Biochemist: The target is a CheY-like receiver domain from Spirosoma: MRKKKILVVDDRDDQWTLIRAAMASSMPDTEAVWVRNPNQALDYLHAQSERQLPNLILLDLYLPGRDDGWQCLEAIKQSKVSHLLPIVIFSHSDLKEDVKGSYDLGCSSYLVKSSDPRQWLDYFTVLHNFWWQISTLPPKPFY

The starting nanobody, numbered sequentially along its chain, is: EVQLVESGGGVVQPGGSLRLSCVASRINFAFNAFAWYRQTPGNQRDWLATIGFFGITNYADSVKGRFTVSRDNAKNTVYLQMNSLRPEDTALYYCRDGTRGYWGQGTLVTVSS

Structural biologist: Every structure and outcome here is a computed prediction, not a laboratory measurement.

Biochemist: The first round is G52V/F53R/F54E/R96T on the binder. What do the old residues touch?

Structural biologist: In CDR2, Gly52 grazes the target's Tyr103, while Phe53 and Phe54 rest on a greasy patch including Val88, Leu127 and Phe130. Arg96 in CDR3 forms a salt bridge with target Asp104. The swaps are predicted to weaken binding greatly, leaving no reliable pose. Burying charges in that patch is probably costly, though no swap is tested alone. The starting design remains the running best.

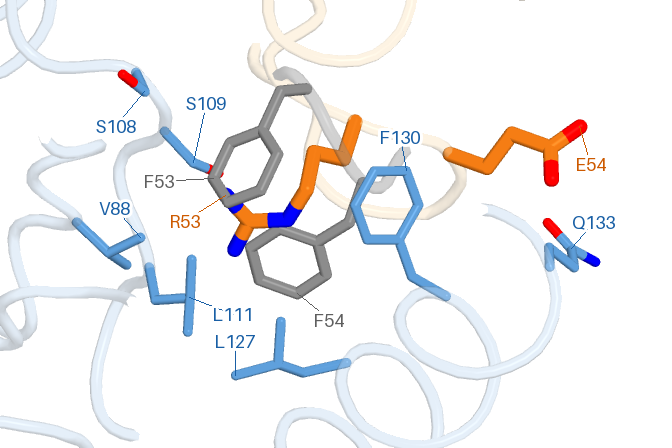
F53R/F54E overlaid on the earlier pose near target Val88, Leu127 and Phe130, with old side chains gray, new ones orange and target residues blue. Only one of the repeated predictions is pictured each time, with dashes for its possible hydrogen bonds; the text follows the consensus of the predictions, so the two can differ.

Biochemist: What about N28D/A33G in CDR1? Asn28 brushes target Phe142, and Ala33 sits against Tyr103 and Ser108.

Structural biologist: The modelled interaction is about the same, so neither is kept. Asp28 still brushes Phe142, and Gly33 only skims its partners. Hydrogen bonds gained elsewhere may offset lost packing at binder Phe54 and Ile56.

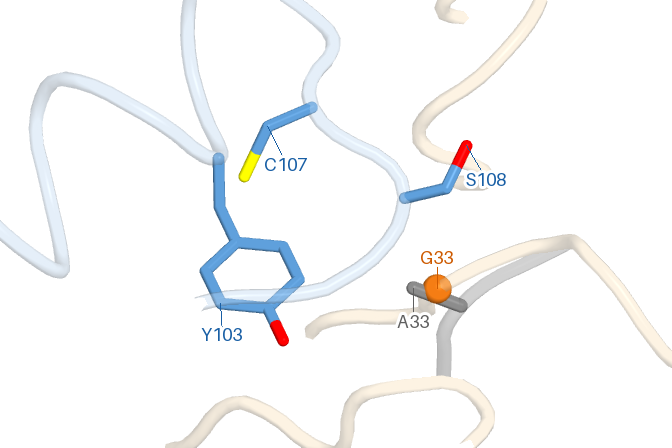
A33G beside target Tyr103, Cys107 and Ser108.

Biochemist: And I56R/G98D? Ile56 lies against target Leu111 and Tyr123, and Gly98 just reaches Tyr103 and Gly106.

Structural biologist: Predicted binding becomes much weaker, with no dependable placement. Arginine may suit those hydrophobic neighbors poorly, or aspartate may be repelled by target Asp104.

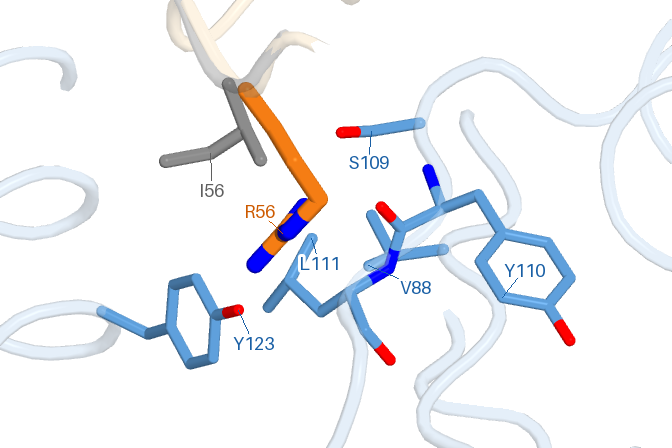
I56R overlaid on the earlier pose near target Leu111 and Tyr123.

Biochemist: Next is F31M/T99R. Phe31 contacts target Pro86, Phe130 and Ile134, while Thr99 has no consistent partner.

Structural biologist: This pair is predicted to strengthen binding and becomes the running best. Met31 keeps Pro86 and Phe130, Arg99 grazes target Leu84, and binder Tyr59 loses a hydrogen bond to target Lys96. Those contacts don't explain the gain.

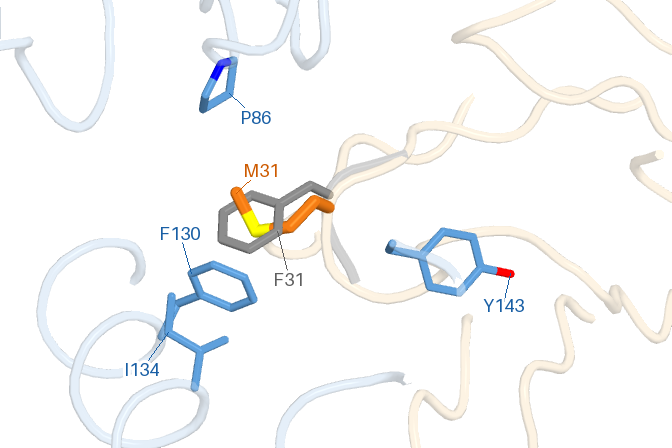
F31M beside target Pro86, Phe130 and Ile134.

Biochemist: How does N58H/G98N fare? Asn58 touches target Val99 and hydrogen-bonds to Tyr103 and the Tyr110 backbone. Gly98 lies lightly against Tyr103.

Structural biologist: The modelled interaction gets far weaker, and the pose is uncertain. Disturbing Asn58's hydrogen bonds may matter in this setting, but the swaps can't be separated.

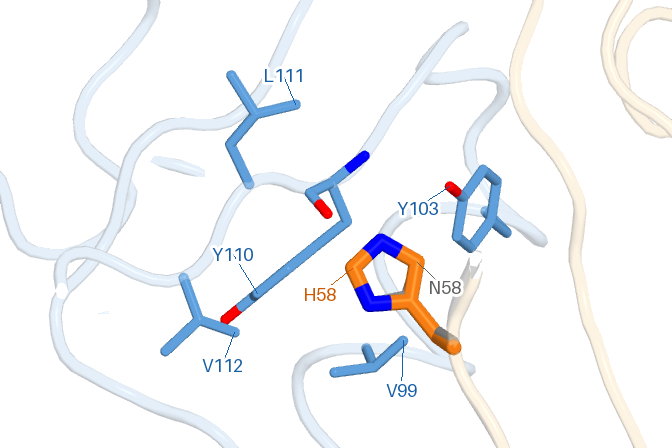
N58H overlaid on the earlier pose near target Val99, Tyr103 and Tyr110.

Biochemist: Then M31I/F54L? Met31 leans on target Pro86 and Phe130, and Phe54 covers Ser109, Leu111, Val126, Leu127 and Phe130.

Structural biologist: They are predicted to weaken binding sharply, and no trustworthy complex emerges. Both remain hydrophobic, so the cause is unclear. Perhaps this design can't absorb both changes of shape around Phe130.

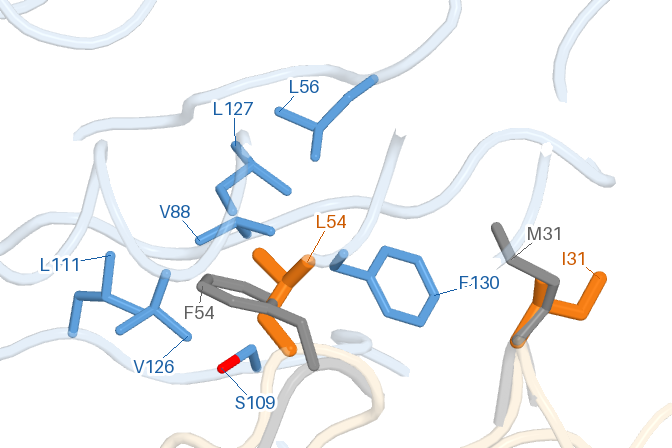
M31I/F54L overlaid on the earlier pose near target Leu111, Leu127 and Phe130.

Biochemist: Now G52T/F53Y/N58L/R99V. Gly52 skims target Ser108 and Ser109, Phe53 sits between Val88 and Phe130, Asn58 bonds to Tyr103, and Arg99 brushes Leu84.

Structural biologist: Modelled binding is much weaker, without a settled pose. Leucine can't make Asn58's side-chain hydrogen bonds, and tyrosine may bury an unpaired hydroxyl. Either could contribute.

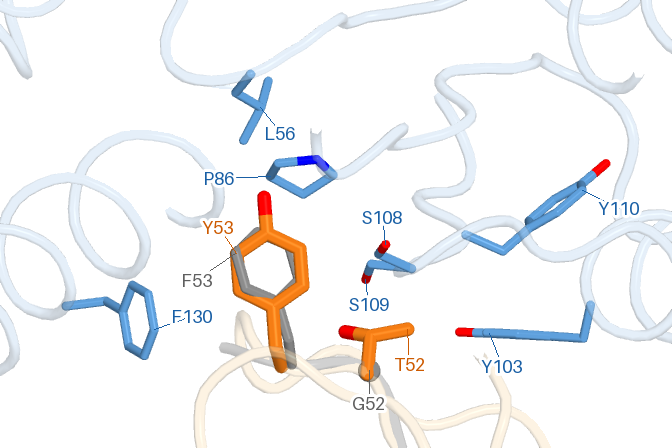
G52T/F53Y overlaid on the earlier pose near target Tyr103, Ser108 and Phe130.

Biochemist: What of R26S/F54I? Arg26 in CDR1 grazes target Tyr143, and Phe54 lies on the patch around Leu127.

Structural biologist: The prediction is far weaker binding, with no credible docking. Isoleucine branches close to the backbone and may fit that patch badly, although Ser26 isn't cleared.

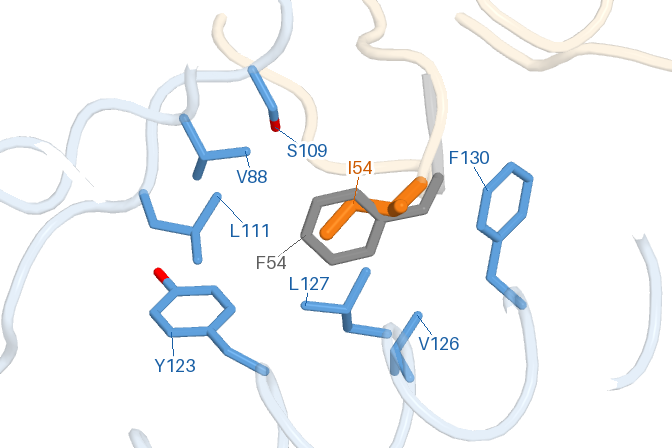
F54I overlaid on the earlier pose near target Val126, Leu127 and Phe130.

Biochemist: And N28L/F54Y/G98H/R99G? Asn28 now touches target Tyr143 and makes a backbone hydrogen bond to it. Phe54 covers Leu127, while Gly98 and Arg99 lightly meet Tyr103 and Leu84, respectively.

Structural biologist: The modelled interaction weakens greatly, and the binder's position is unresolved. A hydroxyl on the greasy patch is one suspect, and histidine's bulk beside Tyr103 is another.

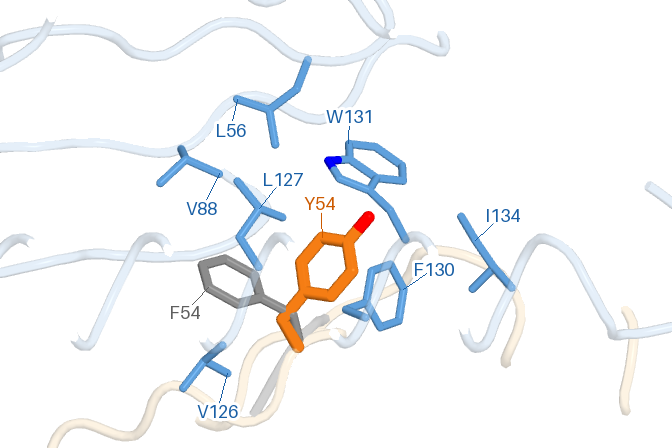
F54Y overlaid on the earlier pose near target Val126, Leu127 and Phe130.

Biochemist: G52R/G98L replaces glycines that both sit lightly against target Tyr103. What happens?

Structural biologist: It is predicted to weaken binding severely, with no firm pose. There may be too little room for such large side chains around that ring.

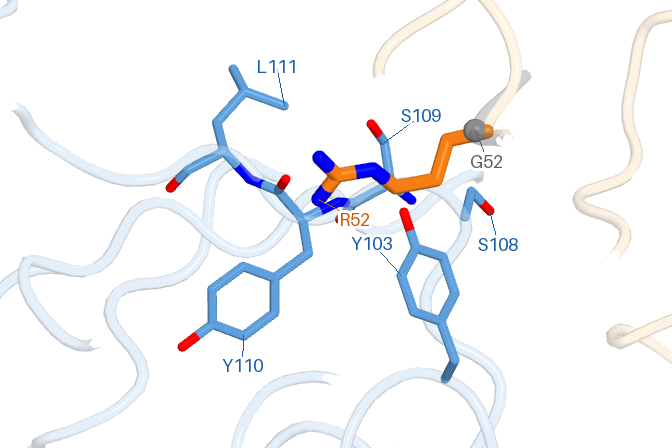
G52R overlaid on the earlier pose near target Tyr103, Ser108 and Ser109.

Biochemist: How about I27F/G52F? Ile27 in CDR1 brushes target Tyr143, and Gly52 faces Tyr103, Ser108 and Ser109.

Structural biologist: Predicted binding falls steeply, and no convincing arrangement appears. A phenyl ring at 52 could crowd the target's strand and offers its serines no hydrogen-bond partner.

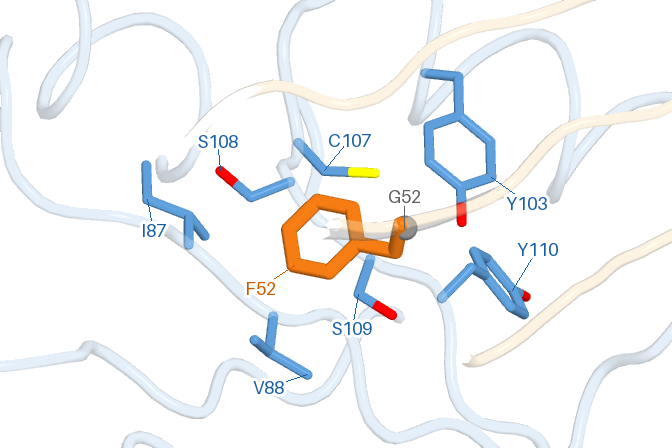
G52F overlaid on the earlier pose near target Tyr103, Ser108 and Ser109.

Biochemist: Next comes M31F/A33G/G52P/I56L. Met31 meets target Pro86, Ala33 and Gly52 adjoin Tyr103, and Ile56 rests on Leu111.

Structural biologist: The modelled interaction gets much weaker, with no reliable placement. Phe31 and Gly33 have each appeared in docked designs, which points toward Leu56 or Pro52. Proline could distort CDR2.

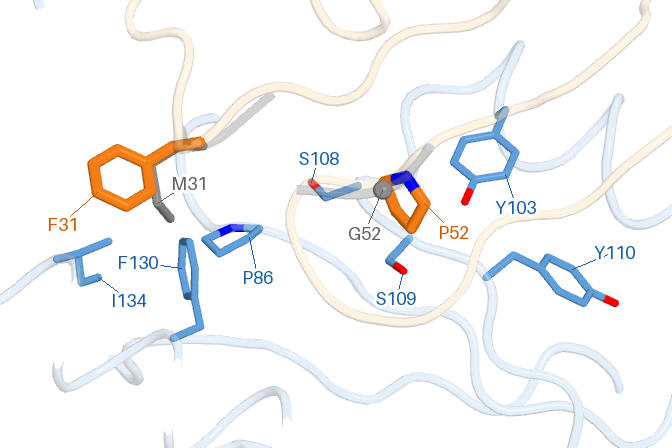
M31F/G52P overlaid on the earlier pose near target Pro86, Tyr103 and Phe130.

Biochemist: And A30S/G52D/F54L/G98N? Ala30 in CDR1 grazes target Phe130, both glycines skim Tyr103, and Phe54 spans the patch from Leu111 to Phe130.

Structural biologist: These swaps are predicted to strengthen binding greatly, giving a new running best. Asp52 hydrogen-bonds to Tyr103 and Ser109, and Asn98 to Tyr103's backbone. Leu54 loses Leu111 but keeps the rest, and Ser30 still grazes Phe130. Binder Met31, Arg96 and Arg99 also gain hydrogen bonds, to target Ser108, Asp104 and Lys77 respectively.

Compact polar side chains probably turn loose contacts into specific ones. Leu54 and Asn98 both appeared in poorly rated variants, so context seems to matter, and no single swap gets the credit.

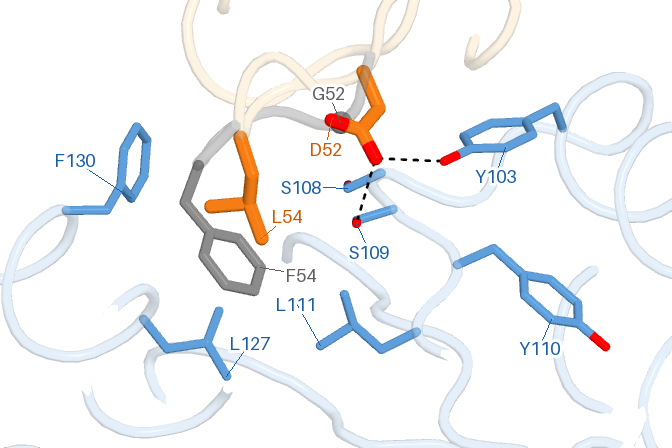
G52D/F54L beside target Tyr103, Ser109, Leu127 and Phe130.

Biochemist: What does F53I/L54G/N98D/R99N do? Phe53 and Leu54 flank target Phe130, and Asn98 bonds to Tyr103's backbone. Arg99 now lies against Lys77 and Gly106 and bonds to the His83 and Leu85 backbones.

Structural biologist: Modelled binding gets far weaker, and the pose becomes indeterminate. Plausibly, hydrophobic cover shrinks, Asp98 cannot donate a side-chain hydrogen bond, and Asn99 lacks arginine's reach.

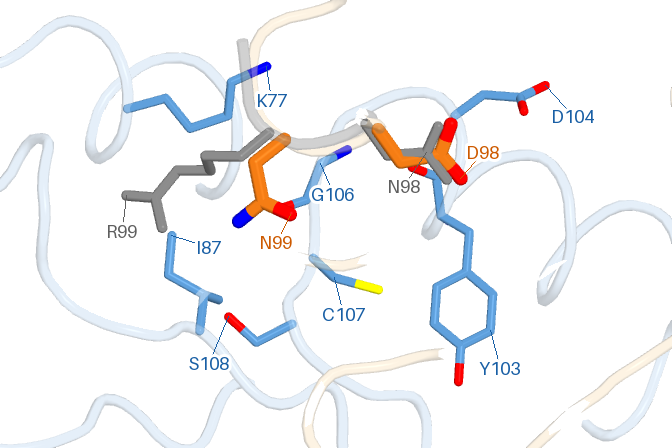
N98D/R99N overlaid on the earlier pose near target Lys77, Tyr103 and Asp104.

Biochemist: Then S30P/N58G? Ser30 brushes target Phe130, and Asn58 now only skims Val99 and Tyr103.

Structural biologist: The pair is predicted to weaken binding, so it isn't kept. Pro30 grazes Phe130 and Ile134, Gly58 has no lasting contact, and binder Asn98 loses its bond to Tyr103's backbone. A looser hold on Tyr103 may be the reason.

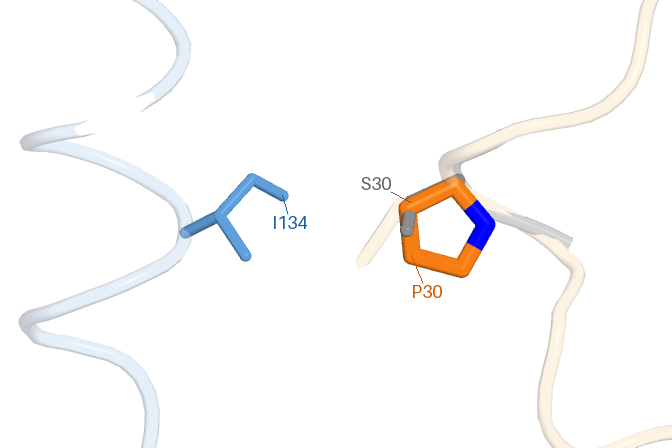
S30P beside target Ile134.

Biochemist: Now S30A/F53D/N58Y/R96T. Ser30 and Asn58 make those same light contacts, Phe53 rests on target Val88 and Phe130, and Arg96 bonds to Asp104's backbone.

Structural biologist: The modelled interaction is much weaker, with no dependable pose. Aspartate would put a charge on the hydrophobic patch, and threonine is probably too short to reach Asp104.

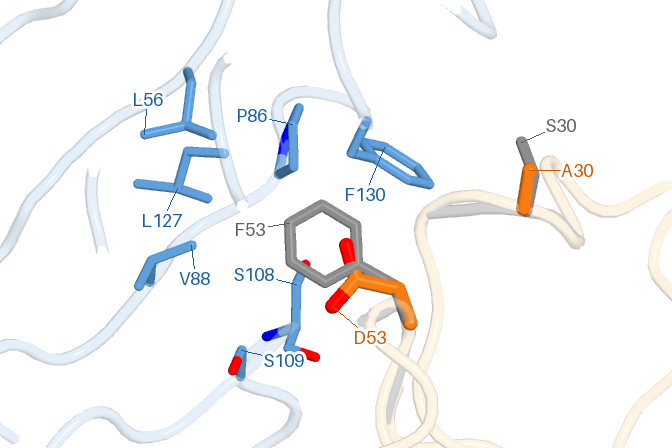
S30A/F53D overlaid on the earlier pose near target Val88, Ser108 and Phe130.

Biochemist: What about M31I/N58H? Met31 touches target Pro86 and Phe130, with a backbone hydrogen bond to Ser108. Asn58 is just within reach of Val99 and Tyr103.

Structural biologist: Predicted binding gets stronger, and this becomes the running best. Ile31 keeps Pro86 and the Ser108 bond while trading Phe130 for Leu84, and His58 settles against Tyr103. Both swaps featured in earlier losses. Histidine may cost less now that Asn58 has already given up its hydrogen bonds.

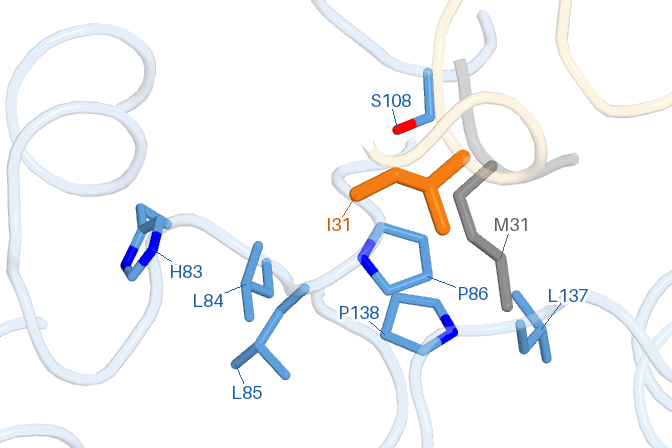
M31I beside target Leu84, Pro86 and Ser108.

Biochemist: And I31Y/A33Y/T50F/H58M? Ile31 lies on target Leu84 and Pro86, while Ala33, Thr50 and His58 all contact Tyr103.

Structural biologist: They are predicted to weaken binding greatly, leaving the pose in doubt. Added aromatic rings probably overcrowd the space around Tyr103.

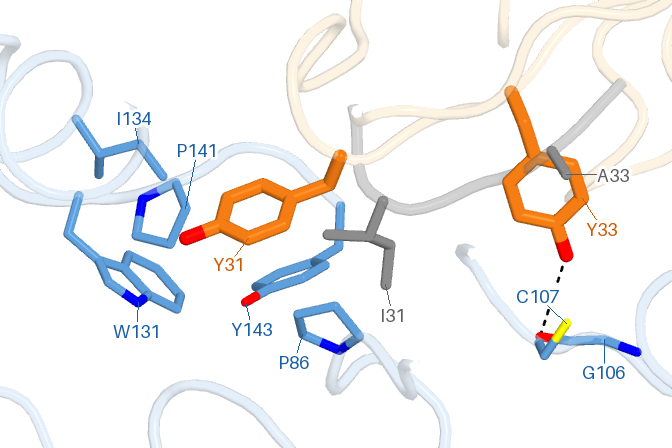
I31Y/A33Y overlaid on the earlier pose near target Pro86, Gly106 and Cys107.

Biochemist: Which design is best overall?

Structural biologist: The one carrying A30S/F31I/G52D/F54L/N58H/G98N/T99R, with a confidently modelled interface and far stronger predicted binding than the start: EVQLVESGGGVVQPGGSLRLSCVASRINFSINAFAWYRQTPGNQRDWLATIDFLGITHYADSVKGRFTVSRDNAKNTVYLQMNSLRPEDTALYYCRDNRRGYWGQGTLVTVSS

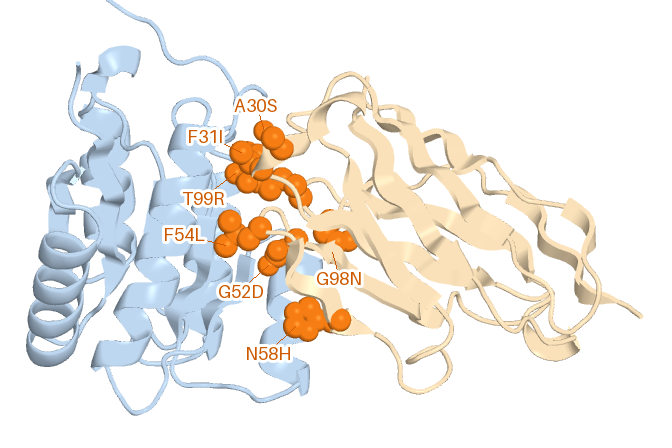
The final complex, with the target pale blue, the binder pale orange and side chains that differ from the start as orange spheres.

Biochemist: So what does this target want from a binder?

Structural biologist: The predictions favor hydrophobic cover for the target's Pro86, Val88, Val126, Leu127 and Phe130. Binder Phe53 and Leu54 supply it, with Ile31 extending it to Leu84. The backbones of Ile31 and Phe53 also hydrogen-bond to target Ser108.

Around target Tyr103, they favor compact polar partners, Asp52 and Asn98, alongside small residues at 33 and 50 and histidine at 58. Long arginines at 96 and 99 reach the target's backbone at Asp104, His83 and Leu85.

They disfavor designs with charges at 53 or 54, any tested replacement of Phe53, bulky or nonpolar side chains at 52, or extra rings at 33 and 50. All those swaps came in groups, so the blame is inferred. Several residues in the best design fared badly in other company, so a swap is best judged together with its neighbors.